Substitutions in a minibinder against a Rhizobium GNAT family N-acetyltransferase

A tryptophan on a helix near the C-terminus is the landmark of this site on the target, a GNAT family N-acetyltransferase from an unclassified Rhizobium. The binder has 65 residues. All structures and binding outcomes here are computed, and none has been measured.

Target sequence: MWSRLGDLRRANAADIEEIMDIERQPDYDRLVGRWTRIEHERNLARPGYVYLVHDDAEGRPVAFFALSGLGNHDGDAMMNRMILRHPGRGLGSRLLPRVMRLVFEGFGARKFWLRVAPYNERAIRLYRHCGFQDEKLLPKAGRRPDGEQIDLLLMSIDWEAWDEQENAATS

Starting binder sequence: MTEEEKRERLRKINLKLFLAFYEGKSEEEIEKILKEFFALAEEVGDKFYLKKGKKYEKKKKKIFQ

In silico complex, binder last:
């Protein structure tokens, strides 16, 4: 039943090819894995897994979010991917707070997690600006497209911290 | 209704309530969903959802006053 949240919409199988194009941009060669079509299809079929996209004026996806653990009994949600066709132009700063509101208010999450390459300074600055805090370094938890294992920084924000920063922003 | 079924319904009602606010549904529609939300949150005894319900009541009051 639920299909959109303002200018974010749920993706479907027809979007997978454009999502894969964004993942395979040279800018992401060192930052994010490259899921296959089958992996994207499996994710779309999983309960509690949600793909959100933002389209440009021509109707093509230019931002993609992969979220898992939505509505689970533990209240732990994960952002598994955030990719932008044109990174560094403020779109992530505009969209991520809306995704966080969906996760915390819409799905009742108690904590929202992500993992990020420690050298992805732009993404980490964005996440810190949105209230995520460093939790710990996960040794050899990631793999680049070239097969190299890398450490990942685990970051999170809990519901109370999110709620407090939202209340401060609206008063 | 099993305890897990009650929790699943509560999660669905919470999402419905969130979307009703986001989509700008009428005060009457929001109040109807909110009553169902509180009834189920009380039945489950979940303090987290009861606290969320109080915040939704404040939000409704702010929007419609």
């Amino acid at each position: 039943m639920w299909s959109r949240l303002g200018d974010l919409r749920r993706a479907n199988a027809a979007d997978i090819e454009e999502i894969m194009d964004i993942e395979r941009q040279p800018d992401y060669d060192r930052l994010v894995g490259r899921w296959t079509r089958i992996e994207h299809e499996r994710n779309l079929a999983r309960p509690g897994y949600v793909y959100l996209v933002h389209d440009d004026a021509e109707g093509r996806p230019v931002a993609f979010f992969a979220l898992s653990g939505l509505g689970n009994h533990d209240g732990d949600a994960m952002m598994n991917r955030m990719i932008l066709r044109h990174p560094g132009r403020g779109l992530g700063s505009r969209l991520l707070p809306r995704v966080m509101r969906l996760v915390f208010e819409g799905f009742g999450a108690r904590k929202f997690w992500l993992r990020v390459a420690p050298y992805n300074e732009r993404a980490i600055r964005l996440y810190r600006h949105c209230g995520f805090q460093d939790e710990k370094l996960l040794p050899k938890a990631g793999r680049r497209p070239d097969g190299e294992q890398i450490d990942l920084l685990l970051m999170s924000i809990d519901w109370e911290a999110w709620d407090e920063q939202e209340n401060a922003a609206t008063s | 209704m099993t305890e897990e079924e009650k929790r699943e319904r509560l999660r669905k009602i919470n999402l419905k309530l969130f979307l009703a606010f986001y989509e700008g549904k009428s005060e009457e529609e929001i109040e109807k969903i909110l009553k169902e939300f509180f009834a189920l949150a009380e039945e489950v005894g979940d303090k987290f959802y009861l606290k969320k319900g109080k915040k939704y009541e404040k939000k409704k009051k702010k929007i419609f006053q």

That tryptophan, target W159, initially meets F48, K51 and K55 of binder helix 3. From binder helix 1, N14, L15 and F18 meet the end of the target helix spanning R101 to F107, while L19 and Y22 lie against the target's N-terminal loop. Each variant is compared with the template, meaning the best design so far.

1. Introducing N14D is predicted to lower binding sharply. In the template, binder N14 hydrogen-bonds to the backbone of target E105 and G106, whereas the variant cannot be placed reliably. Aspartate lacks asparagine's hydrogen-bond donor, and its negative charge probably suits the exposed carbonyls at a helix end poorly.

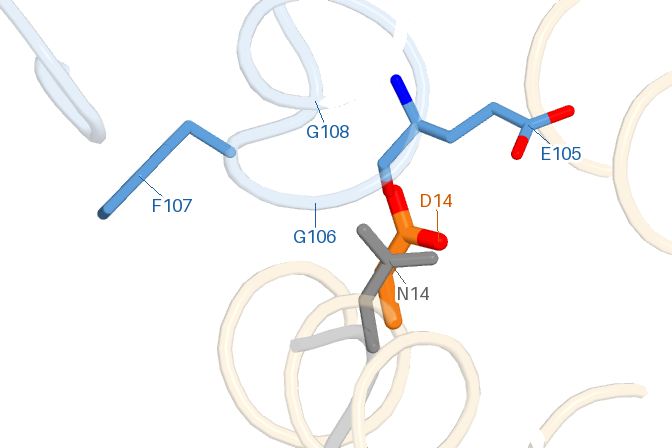
N14D beside target E105, G106, F107 and G108, with the old side chain in gray, the new one in orange and target residues in blue. In every panel, a dashed line is a polar contact in that particular model; some don't hold up in repeat predictions, and the text doesn't count them.

2. The K52L variant's predicted binding far outperforms the template's. Binder position 52, on helix 3, trades a hydrogen bond to the backbone of target F104 for packing against W159. Binder L15 also reaches target W2, and binder K51 gains a salt bridge to target E160. Leucine plausibly covers the indole ring without the cost of burying a charge. K52L is carried forward.

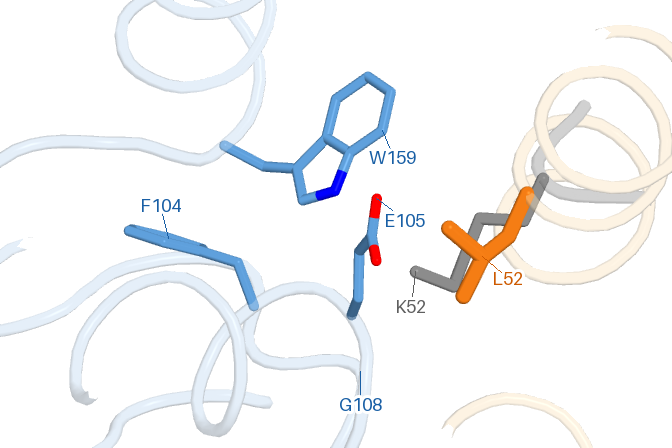
K52L with target F104, E105, G108 and W159.

3. Scoring N14R suggests much poorer binding. The arginine bonds to the backbone of target F104 and E105, instead of E105 and G106, and rests on G108. Binder F48 loses its own contact with G108, and binder K51 and K59 lose salt bridges to target E160 and E105, respectively. The longer side chain may crowd helix 3.

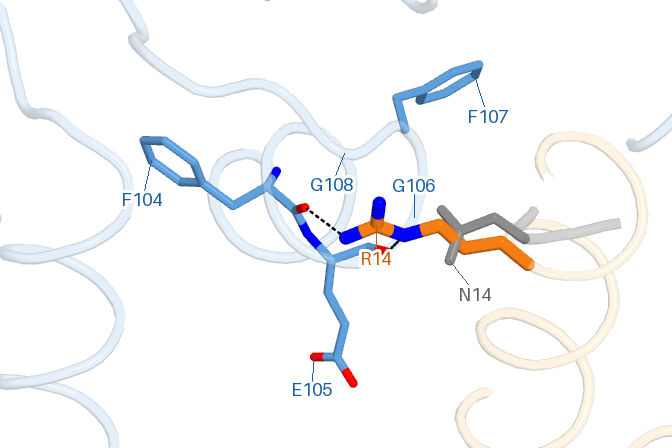
N14R with target residues F104 through G108.

4. From what the model says, F18V likely diminishes binding greatly. Binder F18 sits among target L5, R101, L102, E105 and G106, and with valine no dependable binding arrangement emerges. A short, branched side chain probably cannot span this patch, and valine is also less comfortable in a helix.

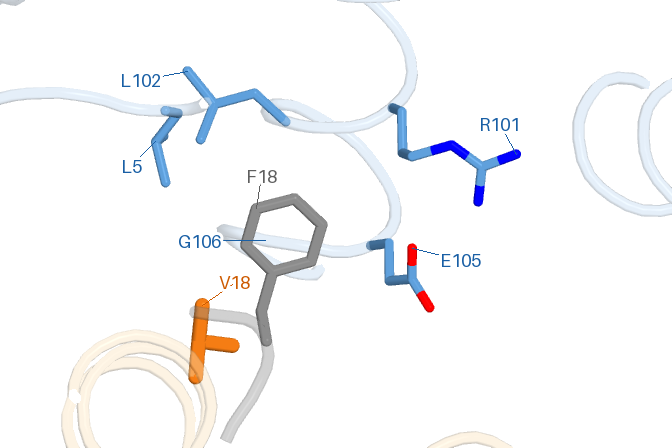
F18V with target L5, R101, L102, E105 and G106.

5. Introduce K51F and the result is a steep decline in predicted binding. Phenylalanine packs against target W159 as the lysine does, but the salt bridge to E160 disappears. This position borders acidic target residues, and an aromatic ring apparently does not make up for the missing charge.

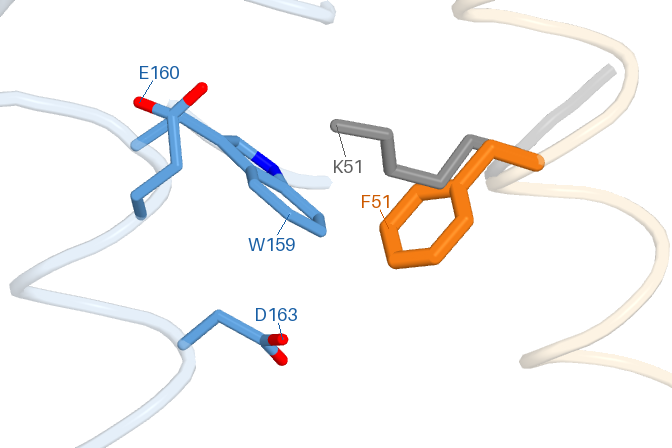
K51F with target W159, E160 and D163.

6. Introducing N14Q is expected to lower binding substantially. Glutamine keeps the backbone hydrogen bond to target E105 but only leans against G106. Binder L15 gains a backbone bond to G106 and loses target W2, while binder R7 approaches the like-charged target R110. One extra methylene seems enough to shift the fit, so the template keeps N14.

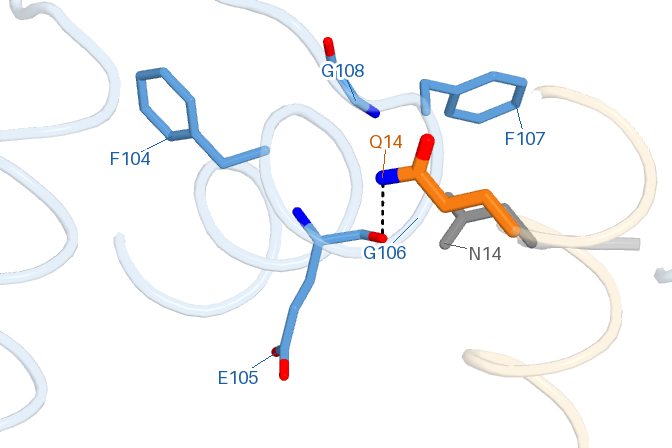
N14Q with target residues F104 through G108.

7. The variant combining F18L, F48Y and L52V falls far below the template in modelled binding. In the template, binder F18 covers the patch around target L102, F48 touches target G108, R110 and W159, and L52 also meets W159. The variant's placement is uncertain. Shrinking two hydrophobic side chains may loosen the interface, but the three effects cannot be separated.

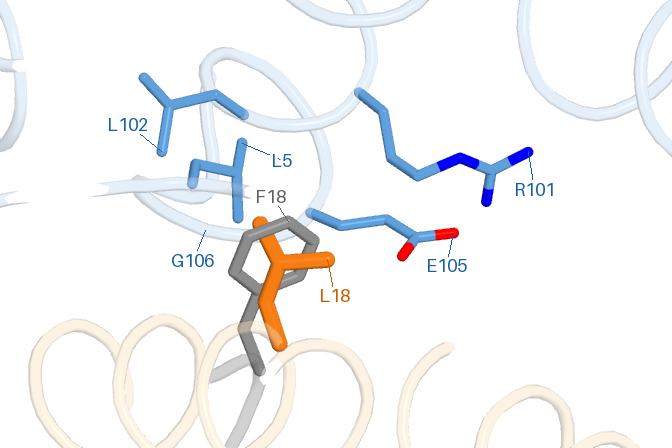
F18L with target L5, R101, L102, E105 and G106.

8. Scoring L15A, F48N and K59L together suggests much weaker binding. The template's L15 touches target W2, G106 and F107, its F48 lies against target W159, and its K59 pairs with target E105. No trustworthy complex is predicted for the variant. Removing nonpolar surface from both helices along with a charge could explain this, though no single substitution can be blamed.

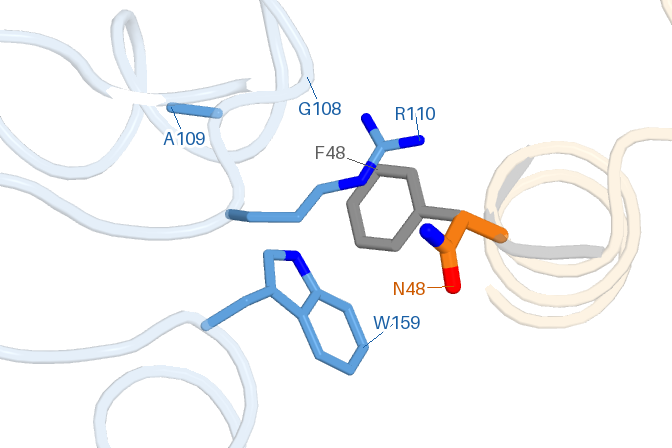
F48N, with the variant laid onto the template's pose, beside target G108, A109, R110 and W159.

9. According to the model, combining F18W, D46N and L52F likely diminishes binding severely. Binder positions 18 and 52, which face target L102 and W159, both grow, and the binder loop residue D46 loses the charge that pairs it with target R110. Crowding and lost attraction are both plausible, but there is no reliable pose in which to check either.

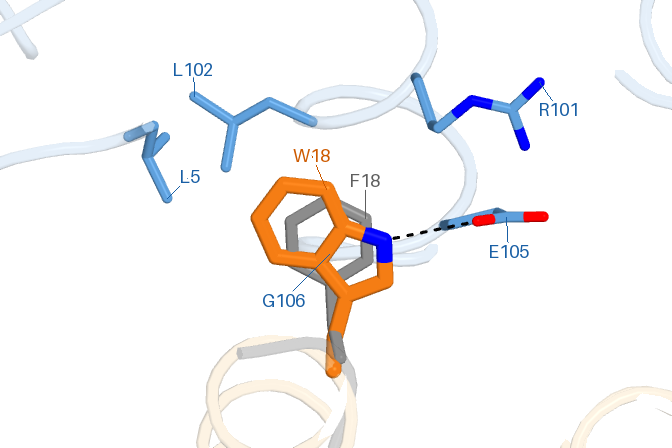
F18W with target L5, R101, L102, E105 and G106.

10. Introduce F18M and what follows is a large drop in computed binding. Methionine touches the same five target residues as phenylalanine. Binder K55 and Y56 gain contacts with target N167 and E105, while binder K51 loses its salt bridge to target E160. These contacts do not clearly explain so large a drop. A flat, rigid ring may fill the patch better than a flexible chain.

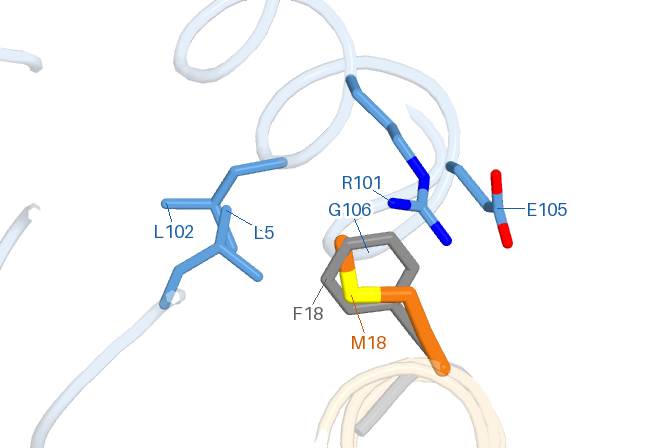
F18M with target L5, R101, L102, E105 and G106.

11. Introducing L15V, F48L and K51R is predicted to lower binding markedly. Binder L48 keeps the phenylalanine's partners, R51 adds a salt bridge to target D163 alongside the one to E160, and binder L52 and Y56 settle against target E105. Binder V15, however, retains only target F107, losing W2 and G106. That thinner packing is one possible cause, although it is not tested alone.

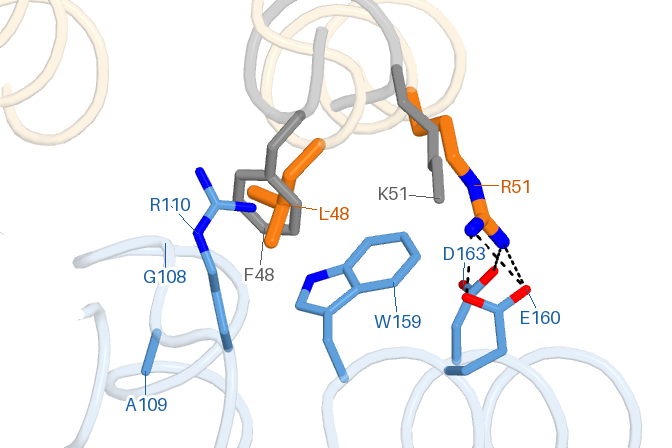
F48L and K51R with target G108, R110, W159, E160 and D163.

12. The variant carrying F48L, K55R and K58R outperforms the template in predicted binding. The template's K55 touches target E105 and W162 and forms a salt bridge with D163. R55 forms salt bridges with target E105, D163 and E166 and lies against W159 and W162, despite the nearby positive R101. Binder L48 keeps the same partners, and position 58 goes from no steady contact to grazing target D163 and N167. Elsewhere, binder L52 and Y56 gain packing on target E105, binder L15 loses target W2, and binder R7 nears target R110. Arginine's broad charged group plausibly suits the acidic, aromatic surroundings of position 55, but the gain belongs to the set. All three substitutions are carried forward.

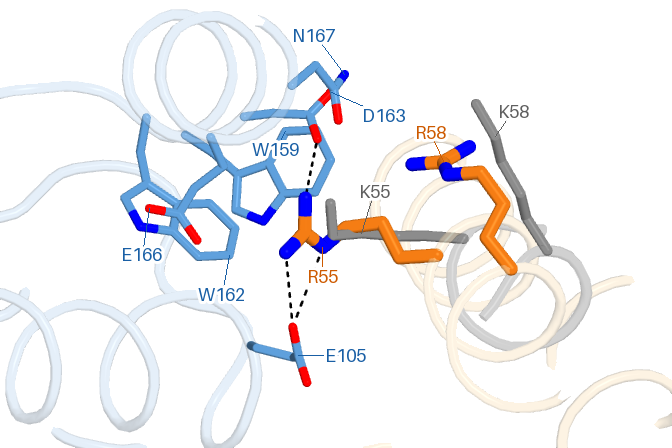
K55R and K58R with target E105, W159, W162, D163, E166 and N167.

13. Scoring L15F suggests essentially unchanged binding. Phenylalanine keeps the leucine's contacts with target G106 and F107 and extends to W2 and L102. There appears to be room for a ring here, but the added contacts bring no clear benefit, and the template keeps L15.

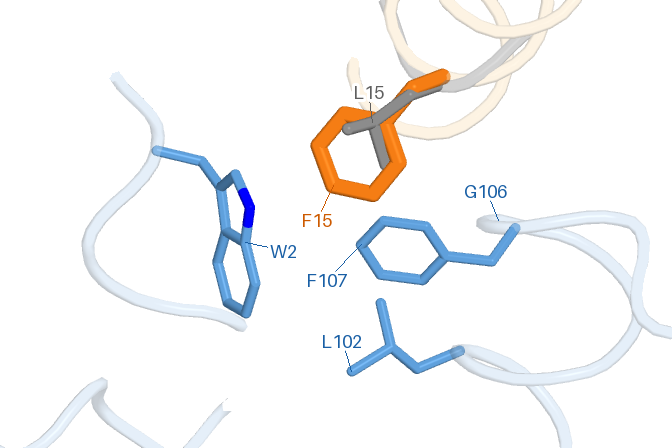
L15F with target W2, L102, G106 and F107.

14. From what the model says, Y56F likely has little effect on binding. Removing the hydroxyl from this helix 3 residue costs a hydrogen bond to the backbone of target E105, but the ring still rests on E105, and binder R55 gains a hydrogen bond to target N167. The lost bond may be minor or compensated. Y56 stays.

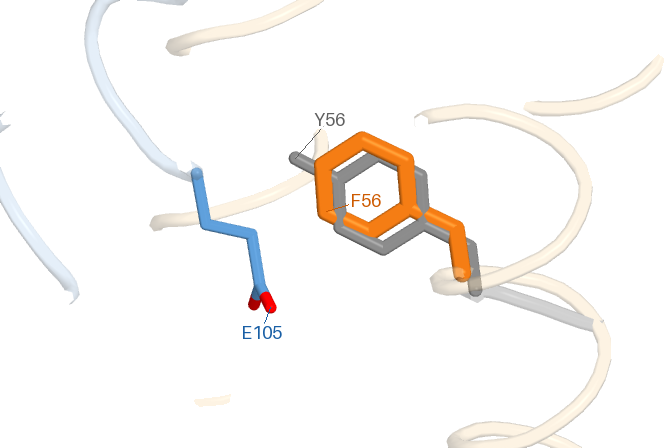
Y56F with target E105.

15. Introduce F18W, L19V and K51H, and predicted binding declines steeply. Binder W18 keeps the phenylalanine's partners and adds a hydrogen bond to target E105, and V19 still touches target W2. Binder H51 stays on target W159 but exchanges the E160 salt bridge for a hydrogen bond to D163. Binder R55 loses target W159 and E166. A looser hold by helix 3 may contribute, though the substitution responsible is unknown.

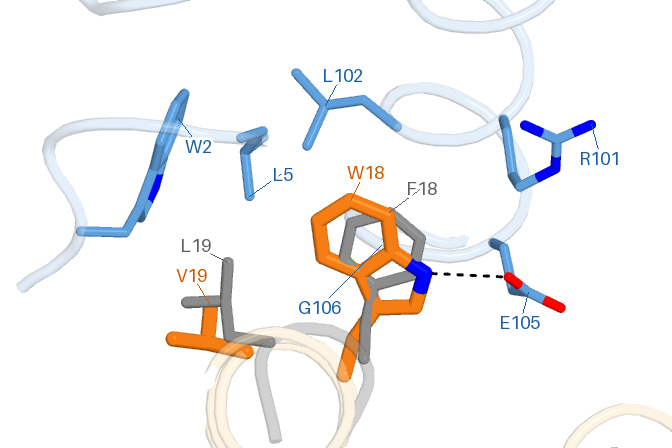
F18W and L19V with target W2, L5, R101, L102, E105 and G106.

16. Introducing L15I, Y22F and L52S is expected to lower binding greatly. In the template, these positions touch target G106 and F107, target L5, and target E105 and W159, respectively. The variant finds no convincing position on the target. Serine probably gives up the leucine's hydrophobic packing, but the branched isoleucine or the missing tyrosine hydroxyl could also matter.

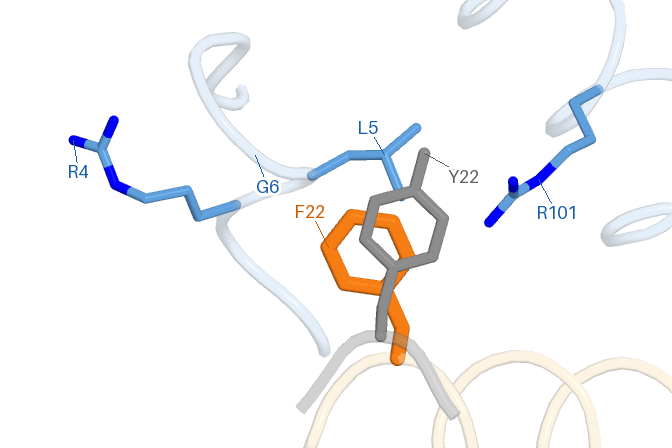
Y22F with target R4, L5, G6 and R101.

17. The variant with F18K, Y22I and L52H underperforms the template by a wide margin in modelled binding. It removes both binder rings that lie against target L5 and replaces the leucine beside target W159 with a more polar residue. Its pose is too uncertain to interpret, but charge and polarity probably suit these packing sites poorly.

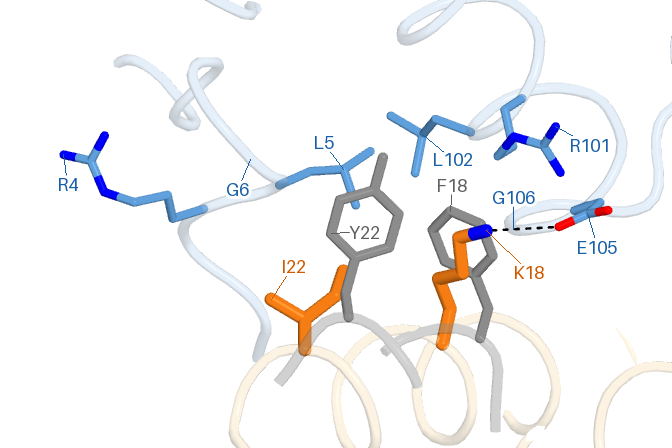
F18K and Y22I with target R4, L5, G6, R101, L102, E105 and G106.

18. Scoring R11K suggests about the same binding. On binder helix 1, lysine keeps the arginine's hydrogen bond to the backbone of target G71 but no longer packs against it. Either long, positive donor seems adequate for this target loop, and the template keeps R11.

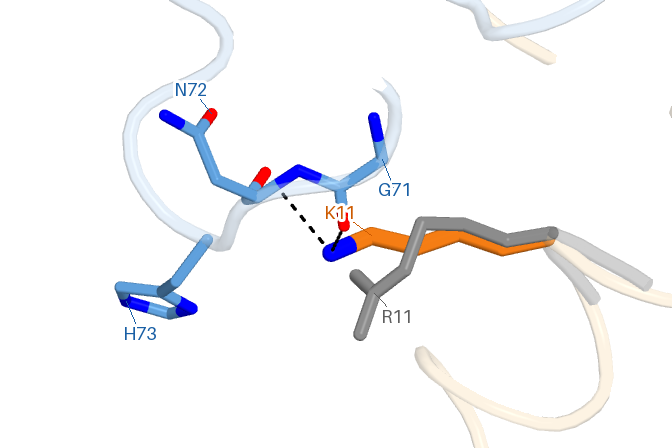
R11K with target G71, N72 and H73.

The best design overall is variant 12, which differs from the start by F48L, K52L, K55R and K58R. Its predicted binding is far better than the starting design's, and its interface is modelled with confidence.

Final binder sequence: MTEEEKRERLRKINLKLFLAFYEGKSEEEIEKILKEFFALAEEVGDKLYLKLGKRYERKKKKIFQ

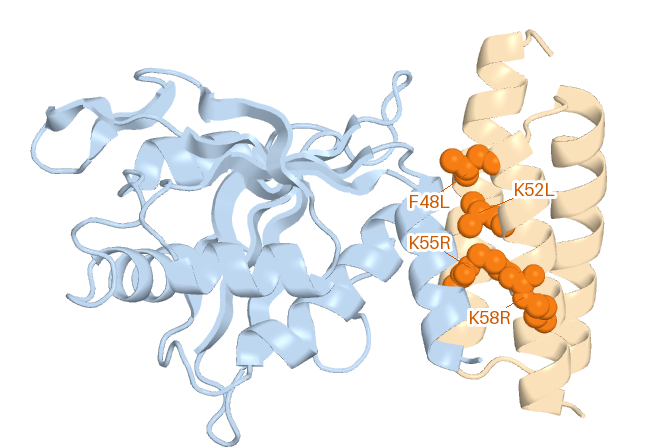
The whole final complex, with the target in pale blue, the binder in pale orange and the side chains that differ from the start as orange spheres.

On binder helix 1, the predictions favor an exact fit at positions 14 and 18. Asparagine at 14 bonds to the backbone of target E105 and G106, and aspartate, glutamine and arginine each fare far worse. Phenylalanine at 18 fills the patch around target L5 and L102. Valine and methionine are poor replacements, while leucine, tryptophan and lysine appear only in combinations that fare badly.

On binder helix 3, the predictions favor hydrophobic packing against target W159, flanked by positive charges. Leucine at 52 is the only gain traced to a single substitution. Lysine at 51 pairs with target E160 and is strongly preferred to phenylalanine. Arginine at 55 reaches target E105, D163 and E166, and is favored as part of a set with L48 and R58.

There is more latitude for lysine at binder position 11 and phenylalanine at 15 or 56. The predictions argue against resizing positions 14 and 18, removing the charge at 51, or stripping several hydrophobic contacts at once, and they show that extra contacts alone do not ensure better predicted binding.